# Mutations in a minibinder against a C40 family peptidase

The target is a C40 family peptidase from Sphingomonadales, and the sequence used may be a single domain of it. The site consists mostly of strands bearing aliphatic and aromatic side chains, bordered by loops and a small acidic patch.

Target sequence: MAVAMRAAPSHAATAVSELLRGEGFAVVDSSGEWAWGYSIHDGYVGYVPVDNIGAYVQPTHIVSTPAALIFASASIKAPVIERLPMGARLAVTASENAFHRVEGGFVHDRHLSPIDRTTTDYVAVAARLTGVPYRWGGRSGDGIDCSGLVQIALAFAGIPSPRDSDQQQALGRAVAEGEPLRRGDLVFLPGHVGMMADETHLLHANAFWMQVVTEPLADVVARQPEEQGITALRRLS

Starting binder, 81 residues: DVISIREFLAEHGLRVRSLTLKDNTIEAEVEDEDGQTFTVEFEFERDGDPRKAEAKPPKADIDLEDVDFDGEKLALLGTVR

Structure prediction before any mutation:
Amino acid sequence: MAVAMRAAPSHAATAVSELLRGEGFAVVDSSGEWAWGYSIHDGYVGYVPVDNIGAYVQPTHIVSTPAALIFASASIKAPVIERLPMGARLAVTASENAFHRVEGGFVHDRHLSPIDRTTTDYVAVAARLTGVPYRWGGRSGDGIDCSGLVQIALAFAGIPSPRDSDQQQALGRAVAEGEPLRRGDLVFLPGHVGMMADETHLLHANAFWMQVVTEPLADVVARQPEEQGITALRRLS
Amino acid sequence: DVISIREFLAEHGLRVRSLTLKDNTIEAEVEDEDGQTFTVEFEFERDGDPRKAEAKPPKADIDLEDVDFDGEKLALLGTVR
Repeated sequence: MAVAMRAAPSHAATAVSELLRGEGFAVVDSSGEWAWGYSIHDGYVGYVPVDNIGAYVQPTHIVSTPAALIFASASIKAPVIERLPMGARLAVTASENAFHRVEGGFVHDRHLSPIDRTTTDYVAVAARLTGVPYRWGGRSGDGIDCSGLVQIALAFAGIPSPRDSDQQQALGRAVAEGEPLRRGDLVFLPGHVGMMADETHLLHANAFWMQVVTEPLADVVARQPEEQGITALRRLS
Repeated sequence: DVISIREFLAEHGLRVRSLTLKDNTIEAEVEDEDGQTFTVEFEFERDGDPRKAEAKPPKADIDLEDVDFDGEKLALLGTVR
């Protein structure tokens, strides 16, 4: 499950980020039903329900498909207990019949990757979420924002990423003027980020289409107000 | 599993008026039993292992050095479920 991280201790407050099952959260204070603190992977501060924070568990695997299912037993015919988003982390304690035992049940081997196995093609990871609705503050297959998509994809490449797009502009190196764009380059516009799927197409979670799409970068630039175009181009390797 | 800065300060007669997190430092504006207000600072060490955040002894306008301080009780890493 994904848990909203909120700006204030209220279920009606704006979700400013999101935590996935198995991610770390450092609790600084709690009051009533709310914990206040920061997410371990990016330092982002917010409120989460105290009931969503349990004892620390060292994860061993990450959900690498758009979703994973927790089965009640090590069989595809078993009842499904829970659905997990891509990027959720799990501690595997045993294996049986191509299933991994985790808290709450069993997850099929093909839904997980070892946490220490990284990919170089993080664009392919982001592309798995094509069609996912845009959601402000989102970091999951149930809804994701522009910088959340980048952050989730980079996690599979072992590249730490800050949460917000303005902070992400410091990643990697600048793509020089005249240097051609290529797959994996990050493209920034005012309040927005995406990644190049190839030399001409941008893969991004965007509010114009309200979903994750791949579309010509030229179309994205053409929709910008006059004098508000690309603000930065970054290459991660 | 949750250890609260608010609870720790209350055990020492200090009521928290506000908490502000800035990087690895938390500033607690507190009020003592006499109604005096001041700031207590908690700096958390994060030595590259995200599971090991531990508070240093607090810094305050008054001397809290006689307090039996255990920073591990205030640095609770949890797992989202």

All structures and effects on binding are computed predictions, and none is measured. Each variant is built on the baseline, the best design so far, and compared with it. Mutations always belong to the binder, and target residues are labelled as such.

## Strands 1 and 6 and their surroundings

The first variant combines Val16Ile and Ser18Thr in strand 1 with Leu76Val and Val80Ile in strand 6. The starting design has no reliable placement on the target, so the original contacts are unknown. Predicted affinity rises, and the variant becomes the baseline.

Ile16 rests against target Trp36 and Val45, Thr18 against target Gly43 and Tyr44, and Val76 forms a backbone hydrogen bond with target Val27. Ile80 sits among target Val3, Leu19, Leu20, Arg21 and Phe25, while its backbone pairs with target Gly22 and Glu23. All four new residues are beta-branched and may suit strand pairing, but none can be credited alone.

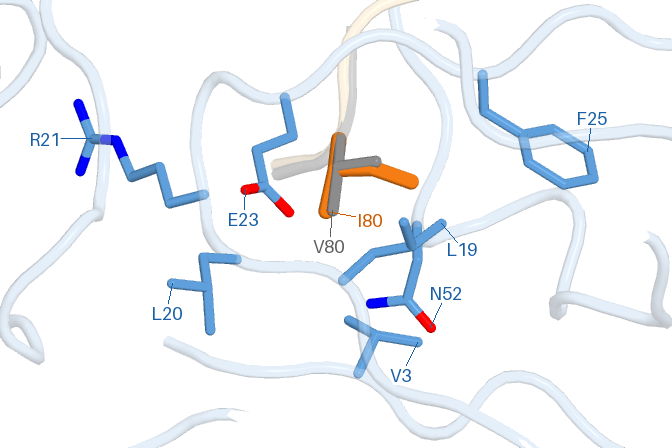
Val80Ile near target Val3, Leu19, Leu20 and Phe25, with the old side chain gray, the new one orange and target residues blue. Dashes in these pictures mark polar contacts in a single prediction; a bond that most other predictions lack is treated as absent in the text.

Arg17Gln and Glu29Ala alter two charged residues. Arg17 forms salt bridges with target Asp164 and Asp166, and Glu29 hydrogen-bonds to target Gln167. The pair makes the binder less sticky in the prediction and is dropped. No dependable bound structure emerges, possibly because neutral glutamine cannot balance the aspartates.

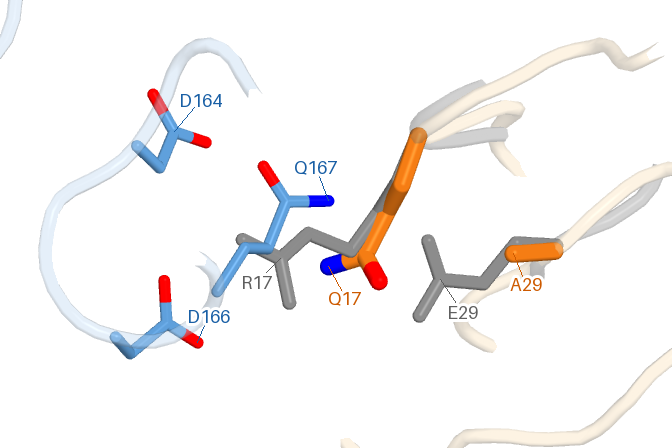
Arg17Gln and Glu29Ala, laid onto the earlier pose, near target Asp164, Asp166 and Gln167.

Next come Ser4Lys, Arg6Tyr, Arg17His and Arg81Thr. Ser4 has no steady partner, Arg6 meets target Asp29 and Trp36, Arg17 holds the acidic patch, and Arg81 lies along target residues 51 to 54. Modelled binding is weaker than in the baseline, which stands. The placement becomes uncertain, plausibly through the loss of salt bridges from binder positions 6 and 17.

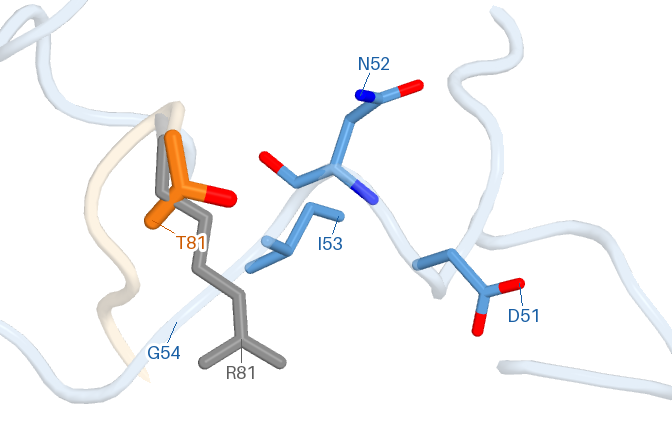
Arg81Thr beside target Asp51, Asn52, Ile53 and Gly54.

Leu77Ile changes a strand 6 residue that leans on target Ile40 and Tyr56. Predicted affinity is about level, so leucine stays. Isoleucine keeps both contacts and adds target Ala26, suggesting that either aliphatic shape fits.

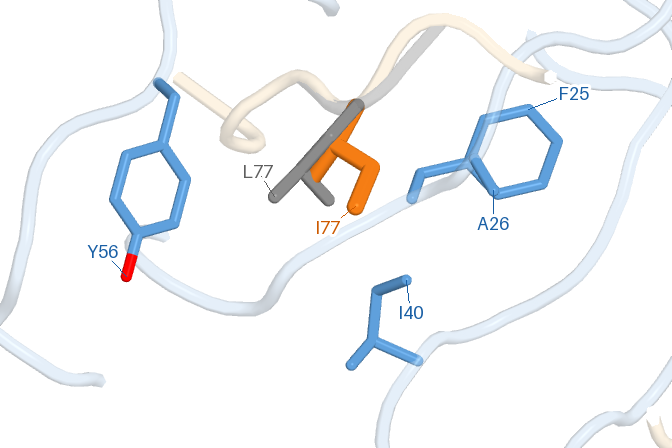
Leu77Ile among target Phe25, Ala26, Ile40 and Tyr56.

Leu19His and Thr79His affect both strands. Binder Leu19 contacts target Trp36, Tyr38 and Val45, while Thr79 touches target Gly22 and Tyr56 and hydrogen-bonds to the backbone of target Val57. The binder is predicted to be far less sticky, and both mutations are discarded. It no longer docks convincingly. Histidine may be too polar for the first site, too bulky for the second, or both.

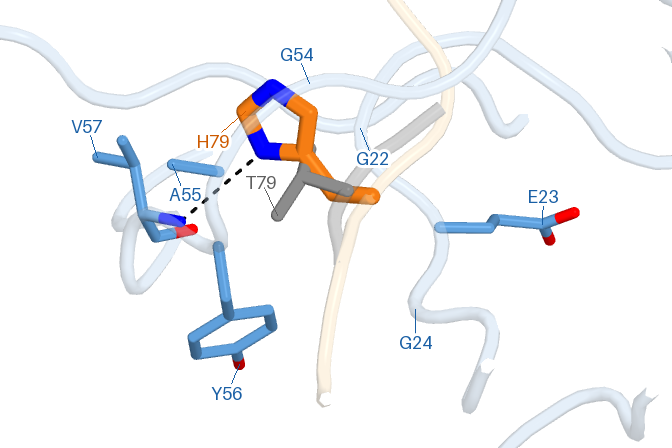
Thr79His near target Gly22, Gly54, Tyr56 and Val57.

Thr18His acts alone, where threonine lies against target Gly43 and Tyr44. The computed association is weaker than the baseline's, so threonine is retained. With no trustworthy placement, the cause is uncertain, but a ring may fit poorly this close to the target strand.

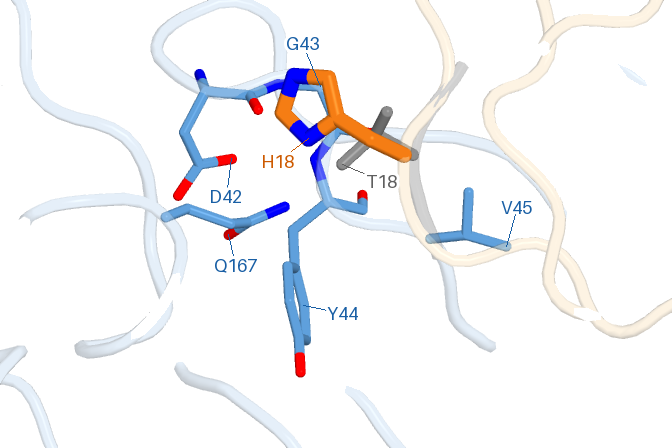
Thr18His, laid onto the earlier pose, beside target Gly43 and Tyr44.

Another variant carries Ile5Val, Arg17Gln, Leu74Val and Arg81Glu. Ile5 makes no lasting contact, Leu74 grazes target Val28, and the arginines engage the acidic patch and the loop around target Asn52. Predicted affinity falls, and the baseline holds. The binding mode is unresolved. Removing two positive charges and adding a negative one may disfavor a partly acidic site.

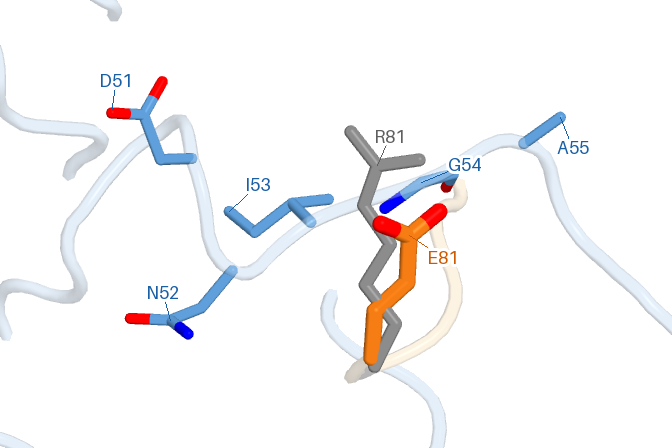
Arg81Glu near target Asp51, Asn52 and Ile53.

Ile16Phe, Leu21Phe, Thr79Leu and Ile80Trp enlarge four side chains. Ile16 contacts target Trp36 and Val45, Leu21 brushes target Tyr38, and Thr79 and Ile80 grip the region around target Gly22. The modelled binder is about as sticky as before, and the set is not adopted.

Phe16 keeps the same partners, Phe21 has none, Leu79 meets target Arg21, and Trp80 makes only glancing contacts. Strand 6 loses backbone bonds, while Arg17 gains packing with target Tyr44 and Leu74 with target Val28. These contacts do not readily explain the even result.

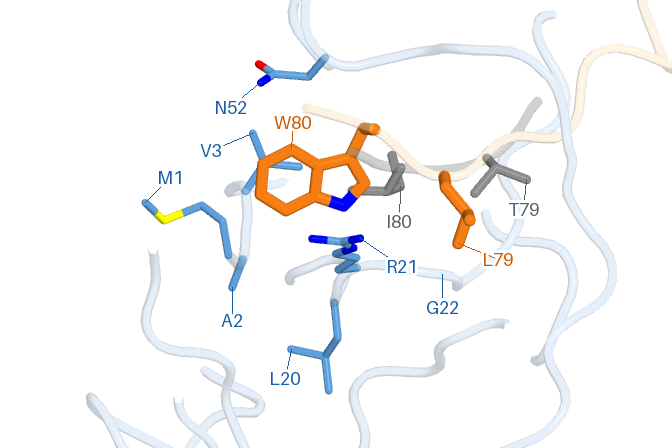
Ile80Trp and Thr79Leu near target Val3, Arg21, Gly22 and Asn52.

## Helix 1 and the middle of strand 6

Ala10Glu accompanies Gly78Ser. Ala10 has no stable target contact, and Gly78 pairs through its backbone with target Phe25. Predicted binding is stronger than in the baseline, and both mutations are carried forward. Ser78 keeps the pairing and adds a side-chain hydrogen bond to the same residue's backbone. That bond, or a stiffer strand, may account for the gain, although Glu10 could contribute without touching the target.

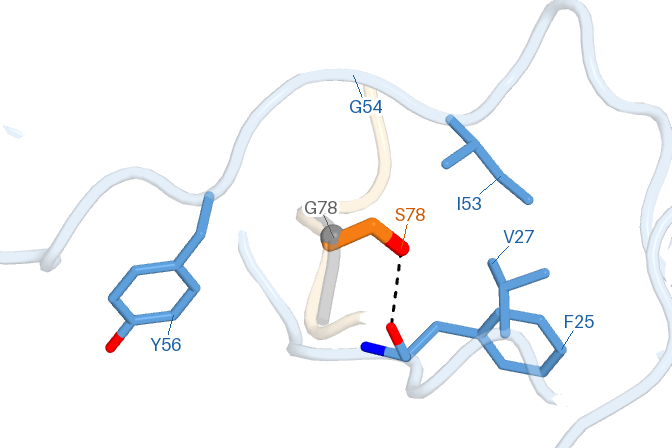
Gly78Ser beside target Phe25, Val27 and Tyr56.

Arg6Gln and Leu77Phe replace an arginine that is salt-bridged to target Asp29 and a leucine that contacts target Ile40 and Tyr56. The variant loses predicted affinity and is set aside. Gln6 stays against target Trp36 and trades the salt bridge for a hydrogen bond to target Tyr47. Phe77 gains target Ala26 but leaves Tyr56. Either exchange could be responsible.

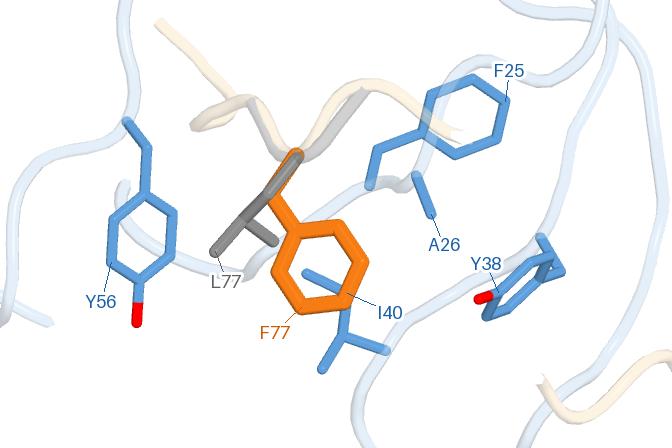
Leu77Phe among target Ala26, Ile40 and Tyr56.

## Strands 1 and 2 near the acidic patch

Ile3Arg, Glu29Leu, Phe44Leu and Leu64Ile are made together. Of the old residues, only Glu29 steadily engages the target, through its hydrogen bond to Gln167. The binder is predicted to be stickier and becomes the baseline. Leu29 now packs against target Gln167, which Arg17 releases. Binder Ala75 gains target Ala26, and binder Leu19 loses target Val45. Removing a negative charge near the aspartates may help, but so may the three mutations outside the interface.

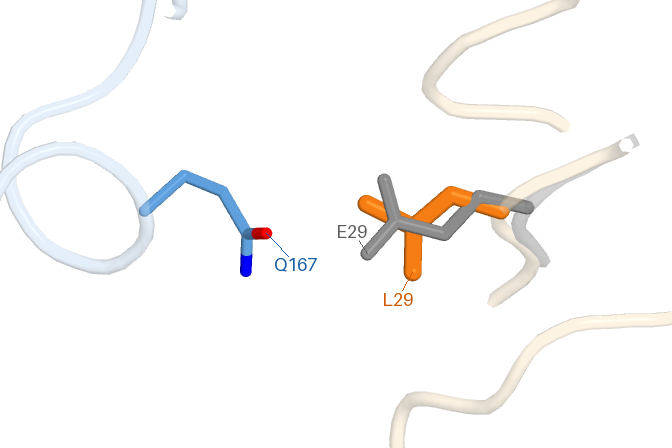
Glu29Leu beside target Gln167.

Arg17Tyr and Leu19Phe put rings in place of the arginine at the acidic patch and the leucine on target Trp36 and Tyr38. Computed binding is far weaker, and the baseline is unchanged. No credible docking remains. Tyrosine cannot form the salt bridges, and phenylalanine may crowd the target's aromatic residues.

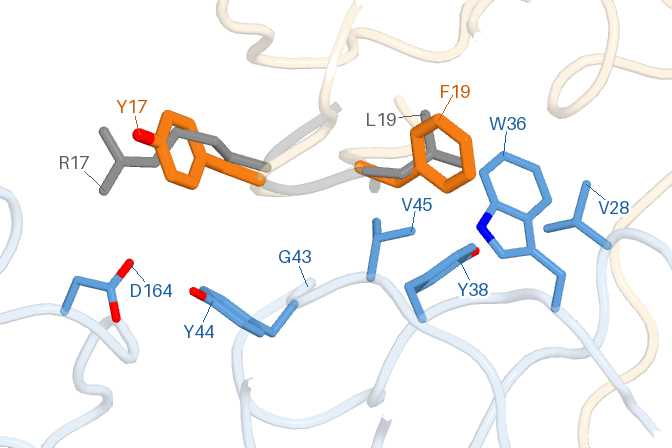
Leu19Phe and Arg17Tyr near target Trp36, Tyr38 and Asp164.

## The loops flanking strand 6, and the contact strands

Ala75Gly removes the methyl group from a loop residue resting on target Ala26 and Tyr38. Predicted affinity improves, and glycine is kept. Gly75 only skims target residues 26 to 28, but the backbone of Leu74 now hydrogen-bonds to target Tyr38, Arg6 bonds to target Tyr47, and binder Leu19 regains target Val45. A smaller, more flexible residue probably lets the surrounding interface settle.

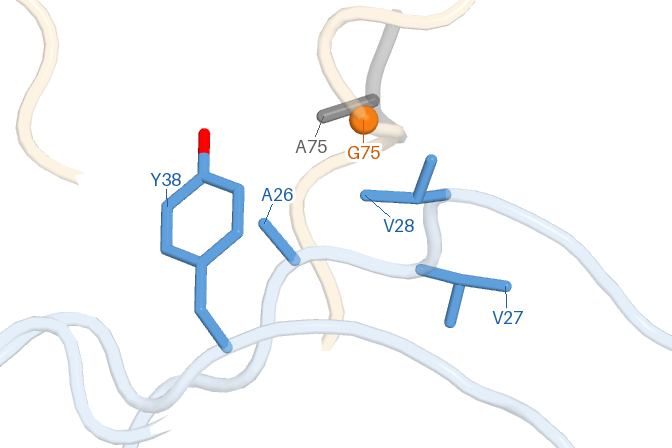
Ala75Gly near target Ala26, Val27, Val28 and Tyr38.

Thr18Ala, Leu29Glu, Gly75Asp and Val76Leu follow. Thr18 contacts target Gly43 and Tyr44, Leu29 meets target Gln167, Gly75 makes only light contact, and Val76 pairs with target Val27. The modelled binder is less sticky, and the set is rejected.

Ala18 loses target Tyr44, Glu29 has no steady partner, and the backbone bond to target Val27 moves to Asp75. Arg17 and Leu74 lose backbone hydrogen bonds, which new packing by Ser4 and Ile5 apparently does not offset.

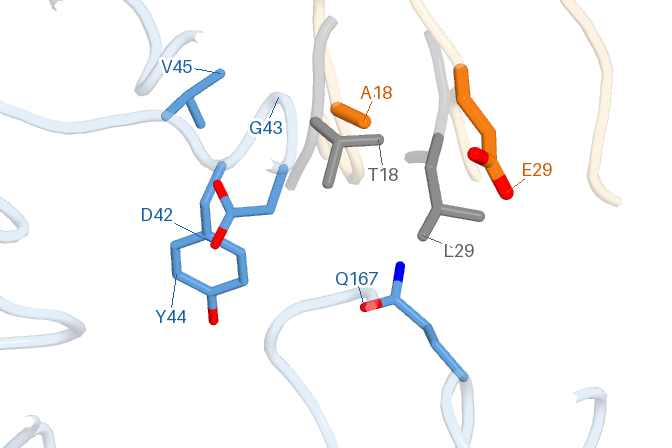
Thr18Ala and Leu29Glu near target Gly43, Tyr44 and Gln167.

Arg81Thr now appears alone, replacing a terminal residue that packs against target Asn52 and pairs with its backbone. Expected binding is weaker than in the baseline, so arginine remains. Thr81 adds hydrogen bonds to target Asn52 but loses the packing, and Ile80 loses target Arg21. The long side chain or its charge seems to matter more than the added bonds.

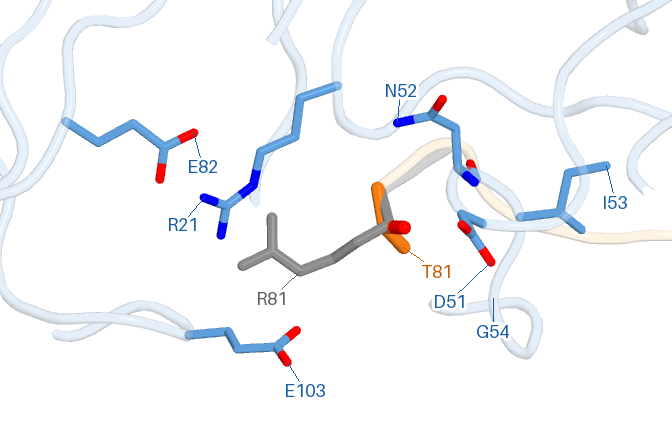
Arg81Thr near target Arg21, Asp51 and Asn52.

Phe69Val and Gly75Pro change two loop residues, the first without steady contact and the second brushing target residues 26 to 28. Predicted affinity drops, and neither is kept. Pro75 rests on target Val28 and Tyr38, yet Leu74 and Arg17 lose backbone hydrogen bonds and Leu29 leaves target Gln167. Proline may block the loop shape that glycine allows, although Val69 could also contribute.

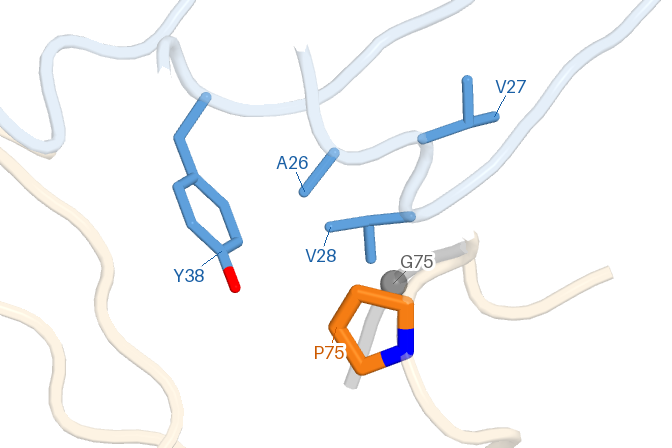
Gly75Pro beside target Val28 and Tyr38.

Leu19Ala, Leu21Phe, Ile80Pro and Arg81Gln are combined. Both leucines contact target Tyr38, Ile80 occupies the hydrophobic cluster around target Phe25, and Arg81 meets target Asn52. The binder is predicted to be far less sticky, and the baseline stands. The variant cannot be placed reliably. Likely reasons include alanine's short reach and proline's lack of an amide hydrogen for backbone pairing.

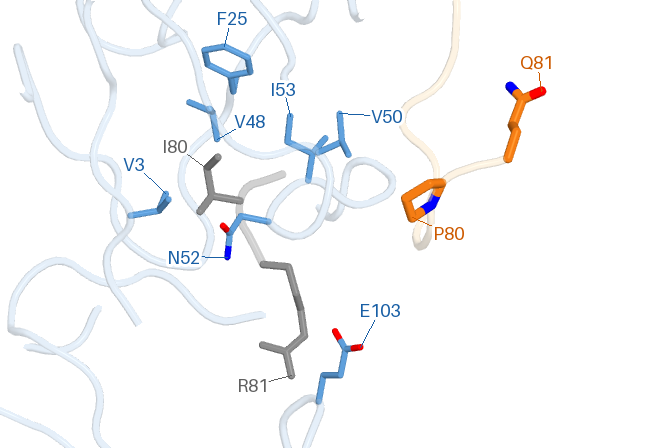
Ile80Pro and Arg81Gln, laid onto the earlier pose, near target Val3, Phe25 and Asn52.

Arg17Lys, Leu74Gln, Val76Ala and Leu77Phe replace residues that engage, in order, the target's acidic patch, Tyr38, Val27, and Ile40 with Tyr56. Modelled binding is far weaker than in the baseline, and the mutations are discarded.

The binder shifts on the target. Lys17 forms no salt bridges, Gln74 and Ala76 lose their backbone bonds, and Phe77 retains only target Ile40. Positive charge alone may not substitute for arginine's broad guanidinium group, though the other mutations confound that reading.

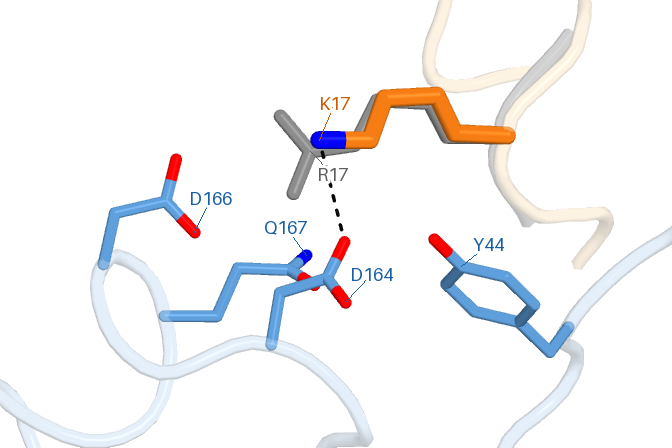
Arg17Lys near target Tyr44, Asp164, Asp166 and Gln167.

## The whole interface

The best design is the baseline established by Ala75Gly, and it is predicted to bind far better than the start. It carries Ile3Arg, Ala10Glu, Val16Ile, Ser18Thr, Glu29Leu, Phe44Leu, Leu64Ile, Ala75Gly, Leu76Val, Gly78Ser and Val80Ile.

Final binder: DVRSIREFLEEHGLRIRTLTLKDNTIEALVEDEDGQTFTVEFELERDGDPRKAEAKPPKADIDIEDVDFDGEKLGVLSTIR

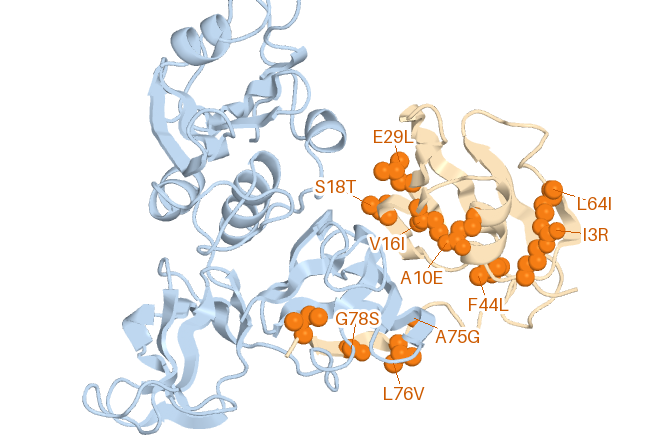
The final complex, with the target pale blue, the binder pale orange and side chains that differ from the start as orange spheres.

The predictions favor a binder with two strands that hydrogen-bond to the target's backbone. On strand 1, aliphatic Ile16, Leu19 and Leu21 cover target Trp36, Tyr38 and Val45, and compact Thr18 lies against target Gly43 and Tyr44. Arg17 pairs with target Asp164 and Asp166, and every variant replacing it fares worse, although none changes it alone. Arg6 and Leu29 add contacts with target Tyr47 and Gln167, respectively.

On strand 6, the favored residues are Val76, leucine or isoleucine at 77, small Ser78 and Thr79, and Ile80 in the hydrophobic cluster. Serine keeps its backbone pairing in the final model, though its side-chain bond does not persist. Single mutations support glycine over alanine at 75 and arginine over threonine at 81.

The predictions disfavor histidine at 18 and, on the less certain evidence of combined mutations, replacement of binder Leu19, phenylalanine at 77, histidine at 79 and proline at 75 or 80. Extra bulk brings no predicted gain where it is tried as a set, so the better guide is to choose side chains that preserve the backbone pairing and the salt bridges at the acidic patch.